Q: An arginine sits beside a phenylalanine in a loop of this target, a winged helix-turn-helix domain-containing protein from Eubacteriales. The binder facing it is an antibody Fv.

The target sequence is: MDSDNGKRLTPSEQALWDTLCDNRGKAVPRGQLLAVVGYPAGINTRTLDVHIQHLRRKMGQEARIETVFRIGYRLAV

The starting design is: VH: EVQLVESGGGLVQPGGSLRLSCAASGFQFDDSHMNWVRQAPGKGLEWVGQILTRDPSYTTHYAESVKGRFTISRDDSKNSLYLQMNSLKTEDTAVYYCARQAGQWDPMDYWGQGTTVTVSS VL: DIVMTQTPLSLSVTPGQPASISCKSSQSLDGYYGRTYLNWVLQKPGQSPQRLIYEVSNRDSGVPDRFSGSGSGTDFTLKISRVEAEDVGVYYCMQDSRTVTFGQGTKLEIK

Modelled complex:
């Protein structure tokens, strides 16, 4: 699946995107998203925030990947 | 290099208003949550409030001491953070710092140099 | 709001001696996914605040390993194993679980 902005997703970004799409409208917790990109749940790292930032840039603002503060991320309906 | 530069401080009478600005550079501003922290003369640090990123809606949170009087906003196109202060009181006299919060699970990591607000008759 | 109480409020230390600062919170700072929302901030004389330690025990970049943080729940400690002249300043514990509150600060001085 390609992005509307014509940019190729990395494997981690693709896995995050698929997970967010599968849960559209619902917050996906940090631990679940970290597991998707291959990190242990509960690890203290900015890696997830950076992956989401890059995904937002590649998918464009219409994708509406919302921060659910201190919980995780959600793809809006 | 991350830089945060506050401006707009000055002398104002009680009941007055003042608008502070924070100019950001050296990082992707629209990806960061932003905070205001103040320090009264000779006193400790006091958090004023924060504004989250655009998604979902630039949500703001405030310390009880300023709720209803202060408003935080941002303009991502200008890499700028703002603090509108209304109904100022003498106890609002402080140095005001802006501070970056790079990720939603991280504490503030970079602080500006501060701008001084003096509220007195 | 969560109240952060630091002890002592002032500390005078001979160079090379250890220092210890206690921080107690009015509520547990243990958070979602095992995270603990306790941080330490240092303000050196005439300077802006700077992050020192985040999530209890993680030193920020450039922070010497003589600084260490520990604790859980409501009780936290910052230790400096051998105080240097450059360590003078005010140390604040800070919680950021939802809102942000700081302790009163501990002023560290050299004897």
């Amino acid at each position: 699946m390609d992005s509307d902005n014509g940019k190729r997703l990395t494997p981690s970004e693709q896995a995050l995107w698929d997970t967010l799409c599968d849960n559209r409208g619902k917050a996906v917790p940090r631990g679940q998203l970290l597991a998707v990109v291959g990190y242990p749940a509960g690890i203290n790292t900015r890696t997830l925030d950076v992956h989401i930032q890059h995904l937002r840039r590649k998918m464009g603002q219409e994708a509406r990947i919302e921060t659910v503060f201190r919980i995780g991320y959600r793809l809006a309906v | 290099e991350v830089q945060l530069v506050e401006s707009g401080g000055g002398l104002v009478q009680p009941g007055g208003s003042l608008r502070l600005s924070c100019a950001a550079s050296g990082f992707q501003f629209d990806d960061s949550h932003m905070n205001w922290v103040r320090q009264a003369p000779g006193k400790g640090l006091e958090w004023v409030g924060q504004i989250l990123t655009r998604d979902p809606s630039y949500t703001t949170h405030y310390a009880e001491s300023v709720k209803g009087r202060f408003t935080i906003s941002r303009d991502d196109s200008k890499n700028s953070l703002y603090l509108q202060m209304n109904s100022l009181k003498t106890e609002d006299t402080a140095v005001y710092y802006c501070a970056r919060q790079a990720g939603q699970w991280d504490p503030m990591d970079y602080w500006g140099q501060g701008t001084t607000v003096t509220v007195s008759s | 709001d969560i109240v952060m109480t630091q002890t002592p409020l002032s500390l005078s230390v001979t160079p090379g001696q250890p220092a210890s600062i206690s921080c107690k919170s009015s509520q547990s700072l243990d958070g979602y996914y095992g995270r603990t929302y306790l941080n330490w901030v240092l303000q050196k004389p005439g300077q802006s605040p700077q992050r020192l330690i985040y999530e209890v025990s993680n030193r920020d970049s450039g922070v010497p390993d003589r600084f260490s943080g520990s604790g859980s729940g409501t009780d936290f400690t910052l230790k400096i194993s051998r105080v240097e002249a450059e360590d003078v300043g005010v140390y604040y514990c800070m919680q950021d679980s939802r809102t942000v509150t700081f302790g009163q600060g501990t002023k560290l001085e050299i004897k």

How should I read the comparisons?

A: All structures and outcomes here come from a structural model, so they are plausible predictions that no measurement has confirmed. Each variant is compared with the baseline, the best design so far. Numbering is sequential along each chain and follows no antibody scheme.

Q: What happens with heavy-chain R54T and light-chain N58Q together?

A: Heavy-chain R54 lies against target Q61 and hydrogen-bonds to it, while light-chain N58 only grazes target N44. Predicted binding is reduced, and the baseline stays. The model cannot place this variant with confidence. Threonine may be too short to reach Q61, but the two changes cannot be judged separately.

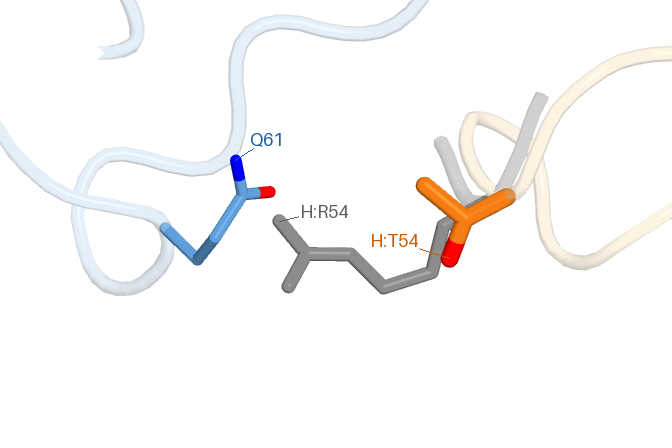
Heavy-chain R54T near target Q61, with the old side chain gray, the new one orange and target residues blue. Here and below, any dashes link polar atoms that lie close in one sampled model; only those that persist from model to model count as bonds in the text.

Q: And heavy-chain Q104D with light-chain R35T?

A: Heavy-chain Q104 rests on target T67 and F69 and hydrogen-bonds to the backbone of R70 and G72. Light-chain R35 hydrogen-bonds to target N44 and touches the like-charged R30. This variant is a far poorer predicted binder, with no reliable placement. Aspartate cannot donate hydrogen bonds as glutamine does, which may outweigh any relief from removing the repulsion.

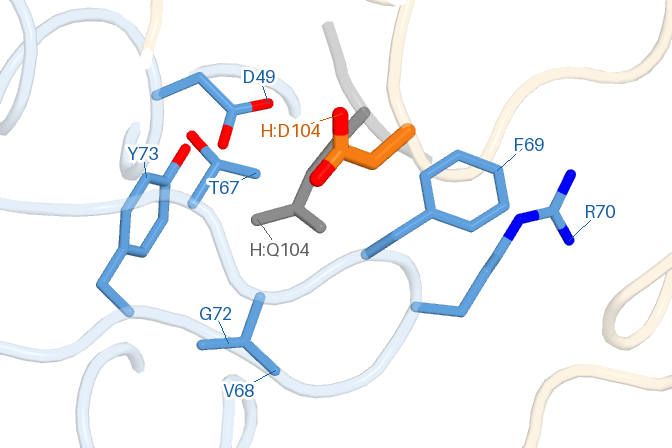
Heavy-chain Q104D with target T67, F69, R70 and G72.

Q: What about heavy-chain L52N alone?

A: The leucine, in CDR-H2, sits against the ring of target F69. Predicted binding is much weaker, and the new contacts are uncertain. Asparagine is similar in size but polar, so it probably makes a poor partner for that aromatic surface.

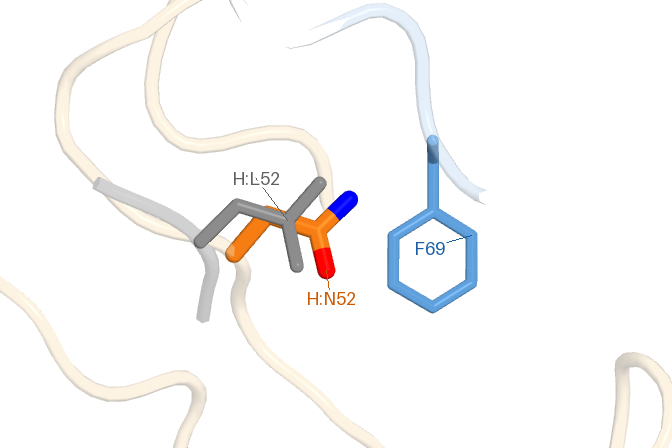
Heavy-chain L52N beside target F69.

Q: How does heavy-chain Q104T fare?

A: This glutamine is the CDR-H3 residue bonded to the backbone of target R70 and G72. The change is predicted to be strongly deleterious, and no dependable complex emerges. Threonine is polar too, but its short, branched side chain probably cannot span the distance.

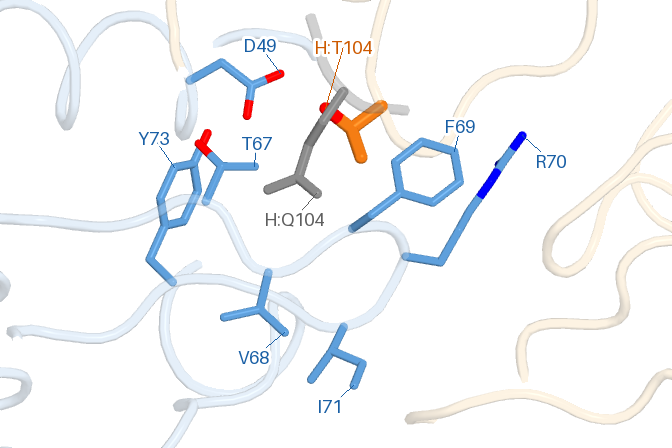
Heavy-chain Q104T with target D49, T67, F69 and R70.

Q: What does heavy-chain Q101M do?

A: Heavy-chain Q101 only brushes target F69 and R70. Even so, the variant is less likely to bind, by the model, and has no settled position on the target. Such light contacts do not explain the loss.

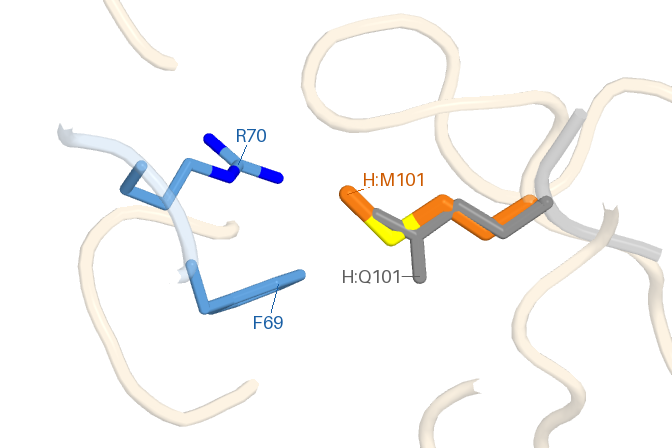
Heavy-chain Q101M overlaid on the baseline pose, near target F69 and R70.

Q: Suppose heavy-chain A102E is combined with heavy-chain Q104I?

A: The alanine touches target R46 and hydrogen-bonds to it through its own backbone, while the glutamine holds the target backbone around R70. Predicted binding is greatly reduced, leaving no trustworthy structure. Glutamate might seem to suit R46, but isoleucine has no side-chain hydrogen bonds to offer. That loss could be enough, so the effect of A102E itself is unknown.

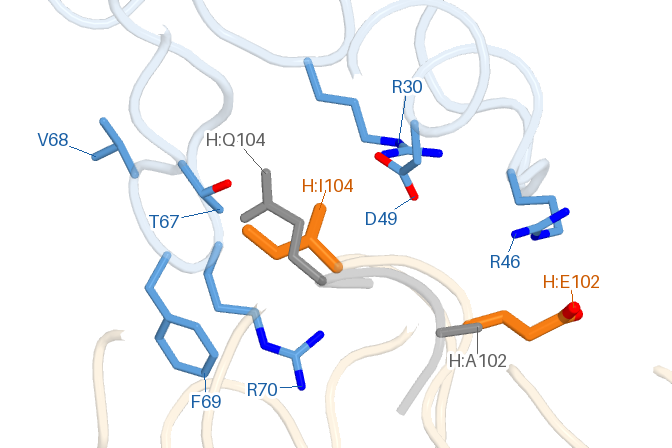
Heavy-chain Q104I and A102E with target R46, D49, T67, F69 and R70.

Q: What follows from heavy-chain D31S?

A: This CDR-H1 aspartate forms a salt bridge with target R57 and leans on Q53, both helical residues. The result is a much poorer predicted binder whose placement is unresolved. Serine lacks the charge, and the neighbouring heavy-chain D30, which also pairs with R57, apparently cannot compensate.

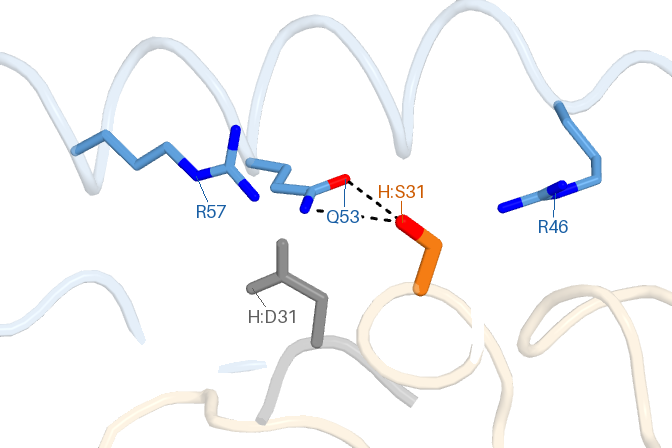
Heavy-chain D31S with target R46, Q53 and R57.

Q: And light-chain D96N?

A: The aspartate, in CDR-L3, holds target R70 through a salt bridge and a backbone hydrogen bond. With asparagine, predicted binding is far weaker, and the model finds no firm arrangement. Since the shape hardly changes, the negative charge is probably what R70 needs.

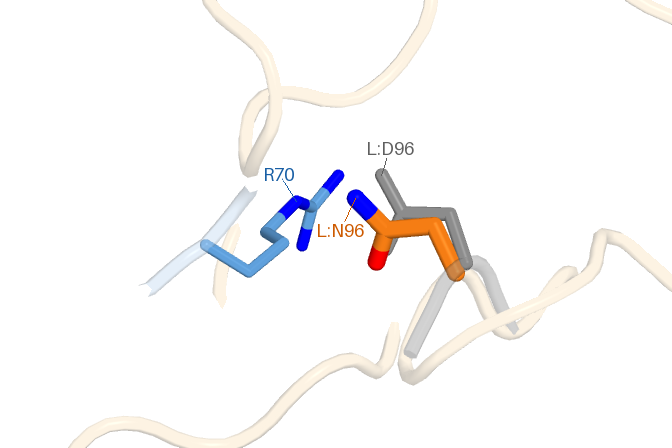
Light-chain D96N overlaid on the baseline pose, beside target R70.

Q: What if heavy-chain Q101M comes with light-chain R35I?

A: The glutamine skims target F69 and R70, and the arginine contacts target R30 and N44. The pair is predicted to be deleterious, as Q101M is alone, and its contacts cannot be read reliably. Isoleucine removes a positive charge near R30 but also gives up the hydrogen bond to N44, which may be why it brings no rescue.

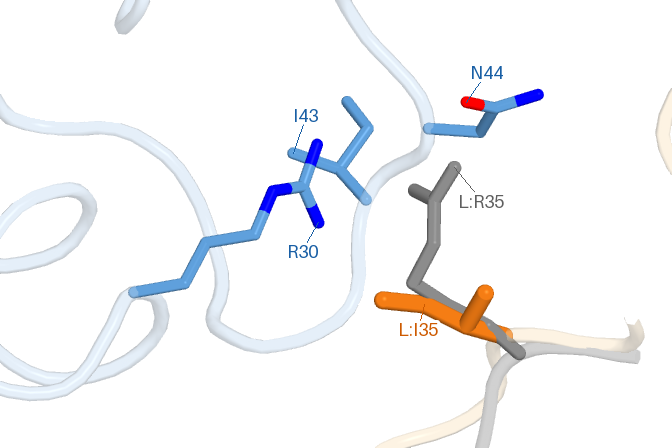
Light-chain R35I overlaid on the baseline pose, with target R30, I43 and N44.

Q: How about light-chain Y37H?

A: This CDR-L1 tyrosine lies against target R70. By the model, the variant is much less likely to bind, and its position is uncertain. The smaller histidine ring probably supports the arginine less well. The starting design remains the baseline.

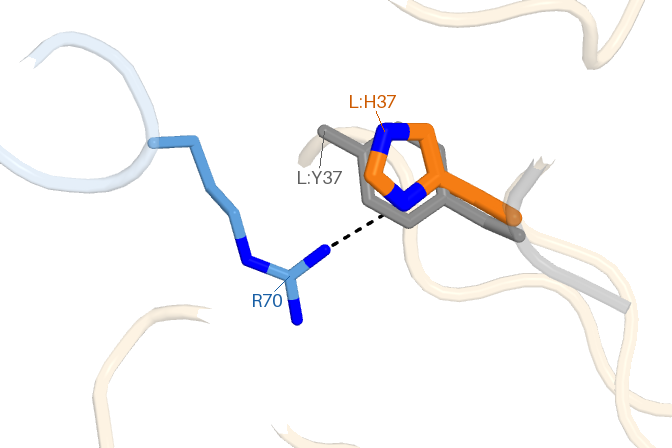
Light-chain Y37H beside target R70.

Q: What comes of heavy-chain D106E?

A: The aspartate, in CDR-H3, touches target R46 but lies close to the negatively charged target D49. Predicted binding is greatly improved, and this variant becomes the baseline. Glutamate keeps the R46 contact, and the close approach to D49 disappears. Its extra methylene probably lets the carboxylate avoid the repulsion while staying near the arginine.

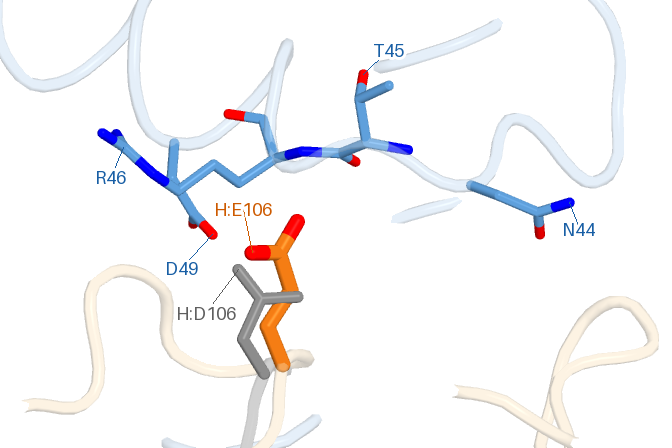
Heavy-chain D106E with target N44, T45, R46 and D49.

Q: On that baseline, what does heavy-chain Q104F do?

A: The glutamine retains its contacts with target T67, F69, R70 and G72, and its backbone now also hydrogen-bonds to target D49. Phenylalanine makes a far poorer predicted binder, without a credible pose. The ring is probably too bulky, and it cannot replace the amide's hydrogen bonds.

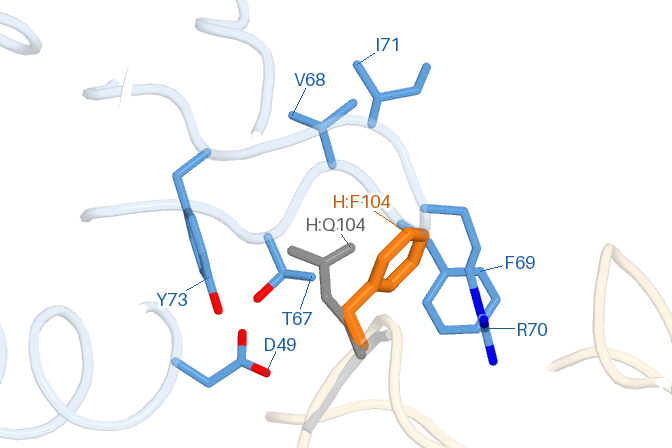
Heavy-chain Q104F overlaid on the baseline pose, with target D49, T67, F69 and R70.

Q: And light-chain G31D?

A: This CDR-L1 glycine has no lasting contact with the target. The change is predicted to be beneficial and joins the baseline. Aspartate makes no steady contact either, so the contacts leave the gain unexplained. It might restrain the loop or complement the arginine-rich site from a distance.

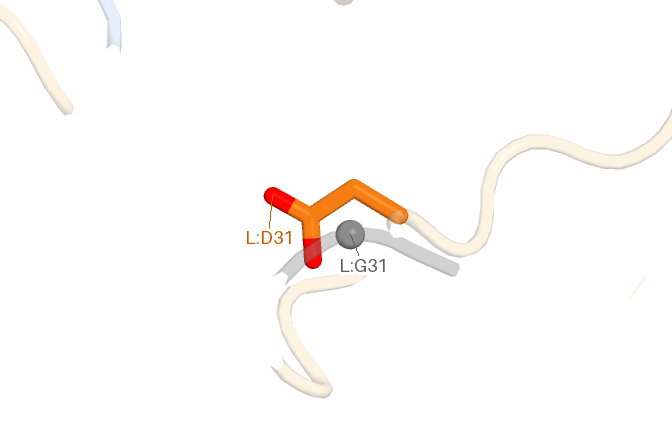
Light-chain G31D, with no target residue close enough to be drawn.

Q: How does heavy-chain Q104Y compare?

A: The glutamine still lies on target T67 and F69, bonded to the backbone of R70 and G72. Predicted binding is much weaker, with no convincing complex, and the baseline keeps glutamine. Tyrosine can hydrogen-bond, but its hydroxyl sits beyond a large, rigid ring. Taken with the other replacements, this suggests that both the reach and the amide of glutamine matter.

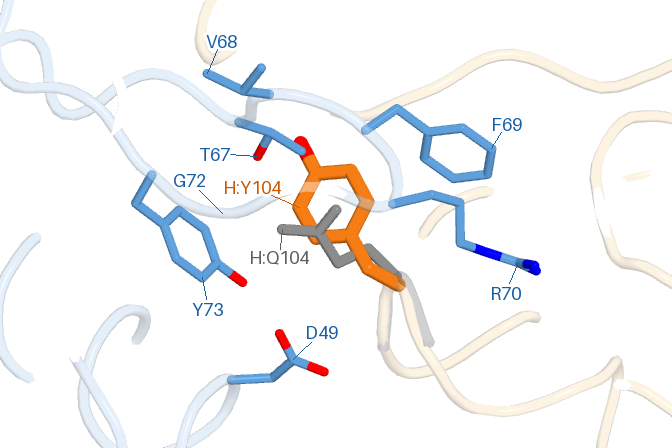
Heavy-chain Q104Y overlaid on the baseline pose, with target T67, F69, R70 and G72.

Q: What about heavy-chain L52F together with heavy-chain G103L?

A: The leucine meets target F69, and the glycine scarcely reaches target R46 and D49. Predicted binding is sharply reduced, so neither change is kept. The new phenylalanine still meets F69, and the new leucine presses on R46 and D49. Heavy-chain H33 gains contact with target F69, while heavy-chain W105 trades target L48 for I71. Heavy-chain A102 stops packing against R46, and heavy-chain Q104 loses its backbone bond to D49. The added bulk seems to displace CDR-H3, though either change could be responsible.

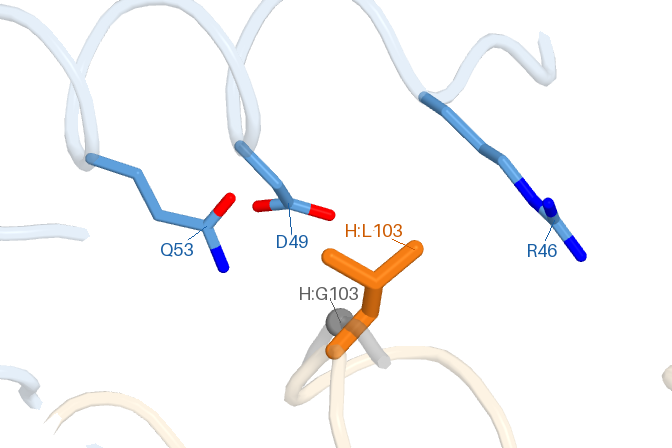
Heavy-chain G103L with target R46, D49 and Q53.

Q: What is the effect of heavy-chain W105L?

A: The tryptophan nestles among target R30, L48, D49, R70, G72 and Y73. Replacing it is predicted to be highly deleterious, and the model no longer settles on a pose. Leucine is hydrophobic but probably too small to fill the space that the broad indole occupies.

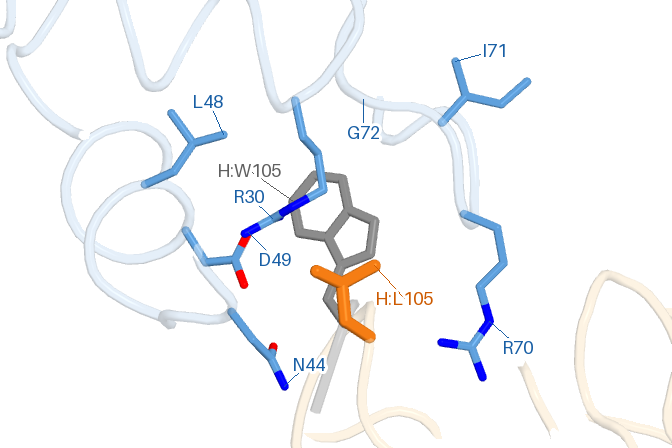
Heavy-chain W105L with target R30, L48, D49, R70 and G72.

Q: And light-chain D30V with light-chain N58I?

A: The aspartate makes no consistent target contact, and the asparagine, in CDR-L2, just reaches target N44. Predicted binding is stronger, and both changes enter the baseline. Valine also lacks a steady contact, while isoleucine settles against N44. Light-chain E55 stops packing there but keeps its hydrogen bond, and heavy-chain A102 loses a backbone bond to target Q53. Closer packing at N44 may explain the gain, but neither change is tested alone.

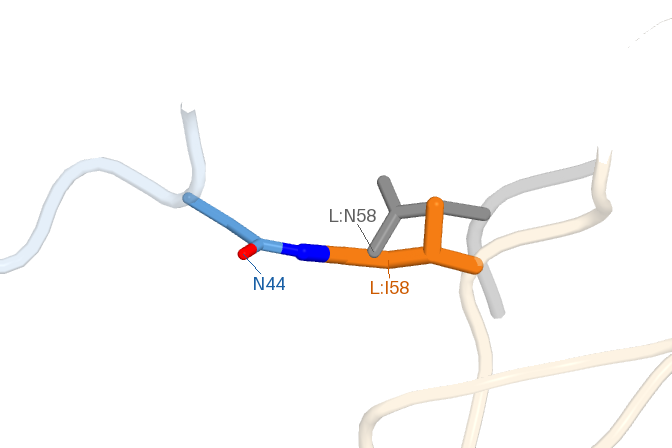
Light-chain N58I beside target N44.

Q: Which design ranks highest overall?

A: The one carrying heavy-chain D106E and light-chain D30V, G31D and N58I. It is a far better predicted binder than the start, and its interface is modelled with confidence.

Its sequence is: VH: EVQLVESGGGLVQPGGSLRLSCAASGFQFDDSHMNWVRQAPGKGLEWVGQILTRDPSYTTHYAESVKGRFTISRDDSKNSLYLQMNSLKTEDTAVYYCARQAGQWEPMDYWGQGTTVTVSS VL: DIVMTQTPLSLSVTPGQPASISCKSSQSLVDYYGRTYLNWVLQKPGQSPQRLIYEVSIRDSGVPDRFSGSGSGTDFTLKISRVEAEDVGVYYCMQDSRTVTFGQGTKLEIK

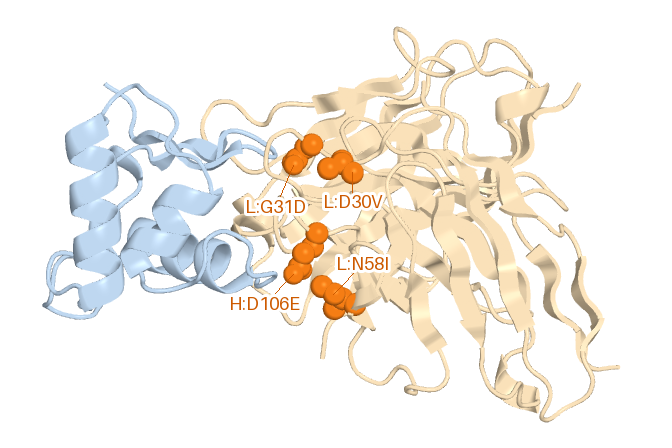
The whole final complex, with the target pale blue, the binder pale orange and side chains that differ from the start as orange spheres.

Q: What does this target want from a binder?

A: The predictions favor a close fit around target F69 and R70. That means glutamine at heavy-chain 104 to bond with the target backbone, tryptophan at heavy-chain 105 to fill the adjoining space, and leucine at heavy-chain 52 against F69. Target R70 is best served by the charge of light-chain D96 and the ring of light-chain Y37.

They also favor carefully placed acids: heavy-chain D31 opposite target R57, and glutamate at heavy-chain 106, which touches target R46 while avoiding D49. At the edge, light-chain D31 helps for unclear reasons, and light-chain V30 and I58 help as a pair.

The changes to avoid, by the model, are neutralizing heavy-chain D31 or light-chain D96, shrinking those aromatic side chains, replacing heavy-chain Q104, putting methionine at heavy-chain 101, and enlarging heavy-chain 52 and 103 together. Extra contacts seem to be worth little if they disturb the way CDR-H3 sits.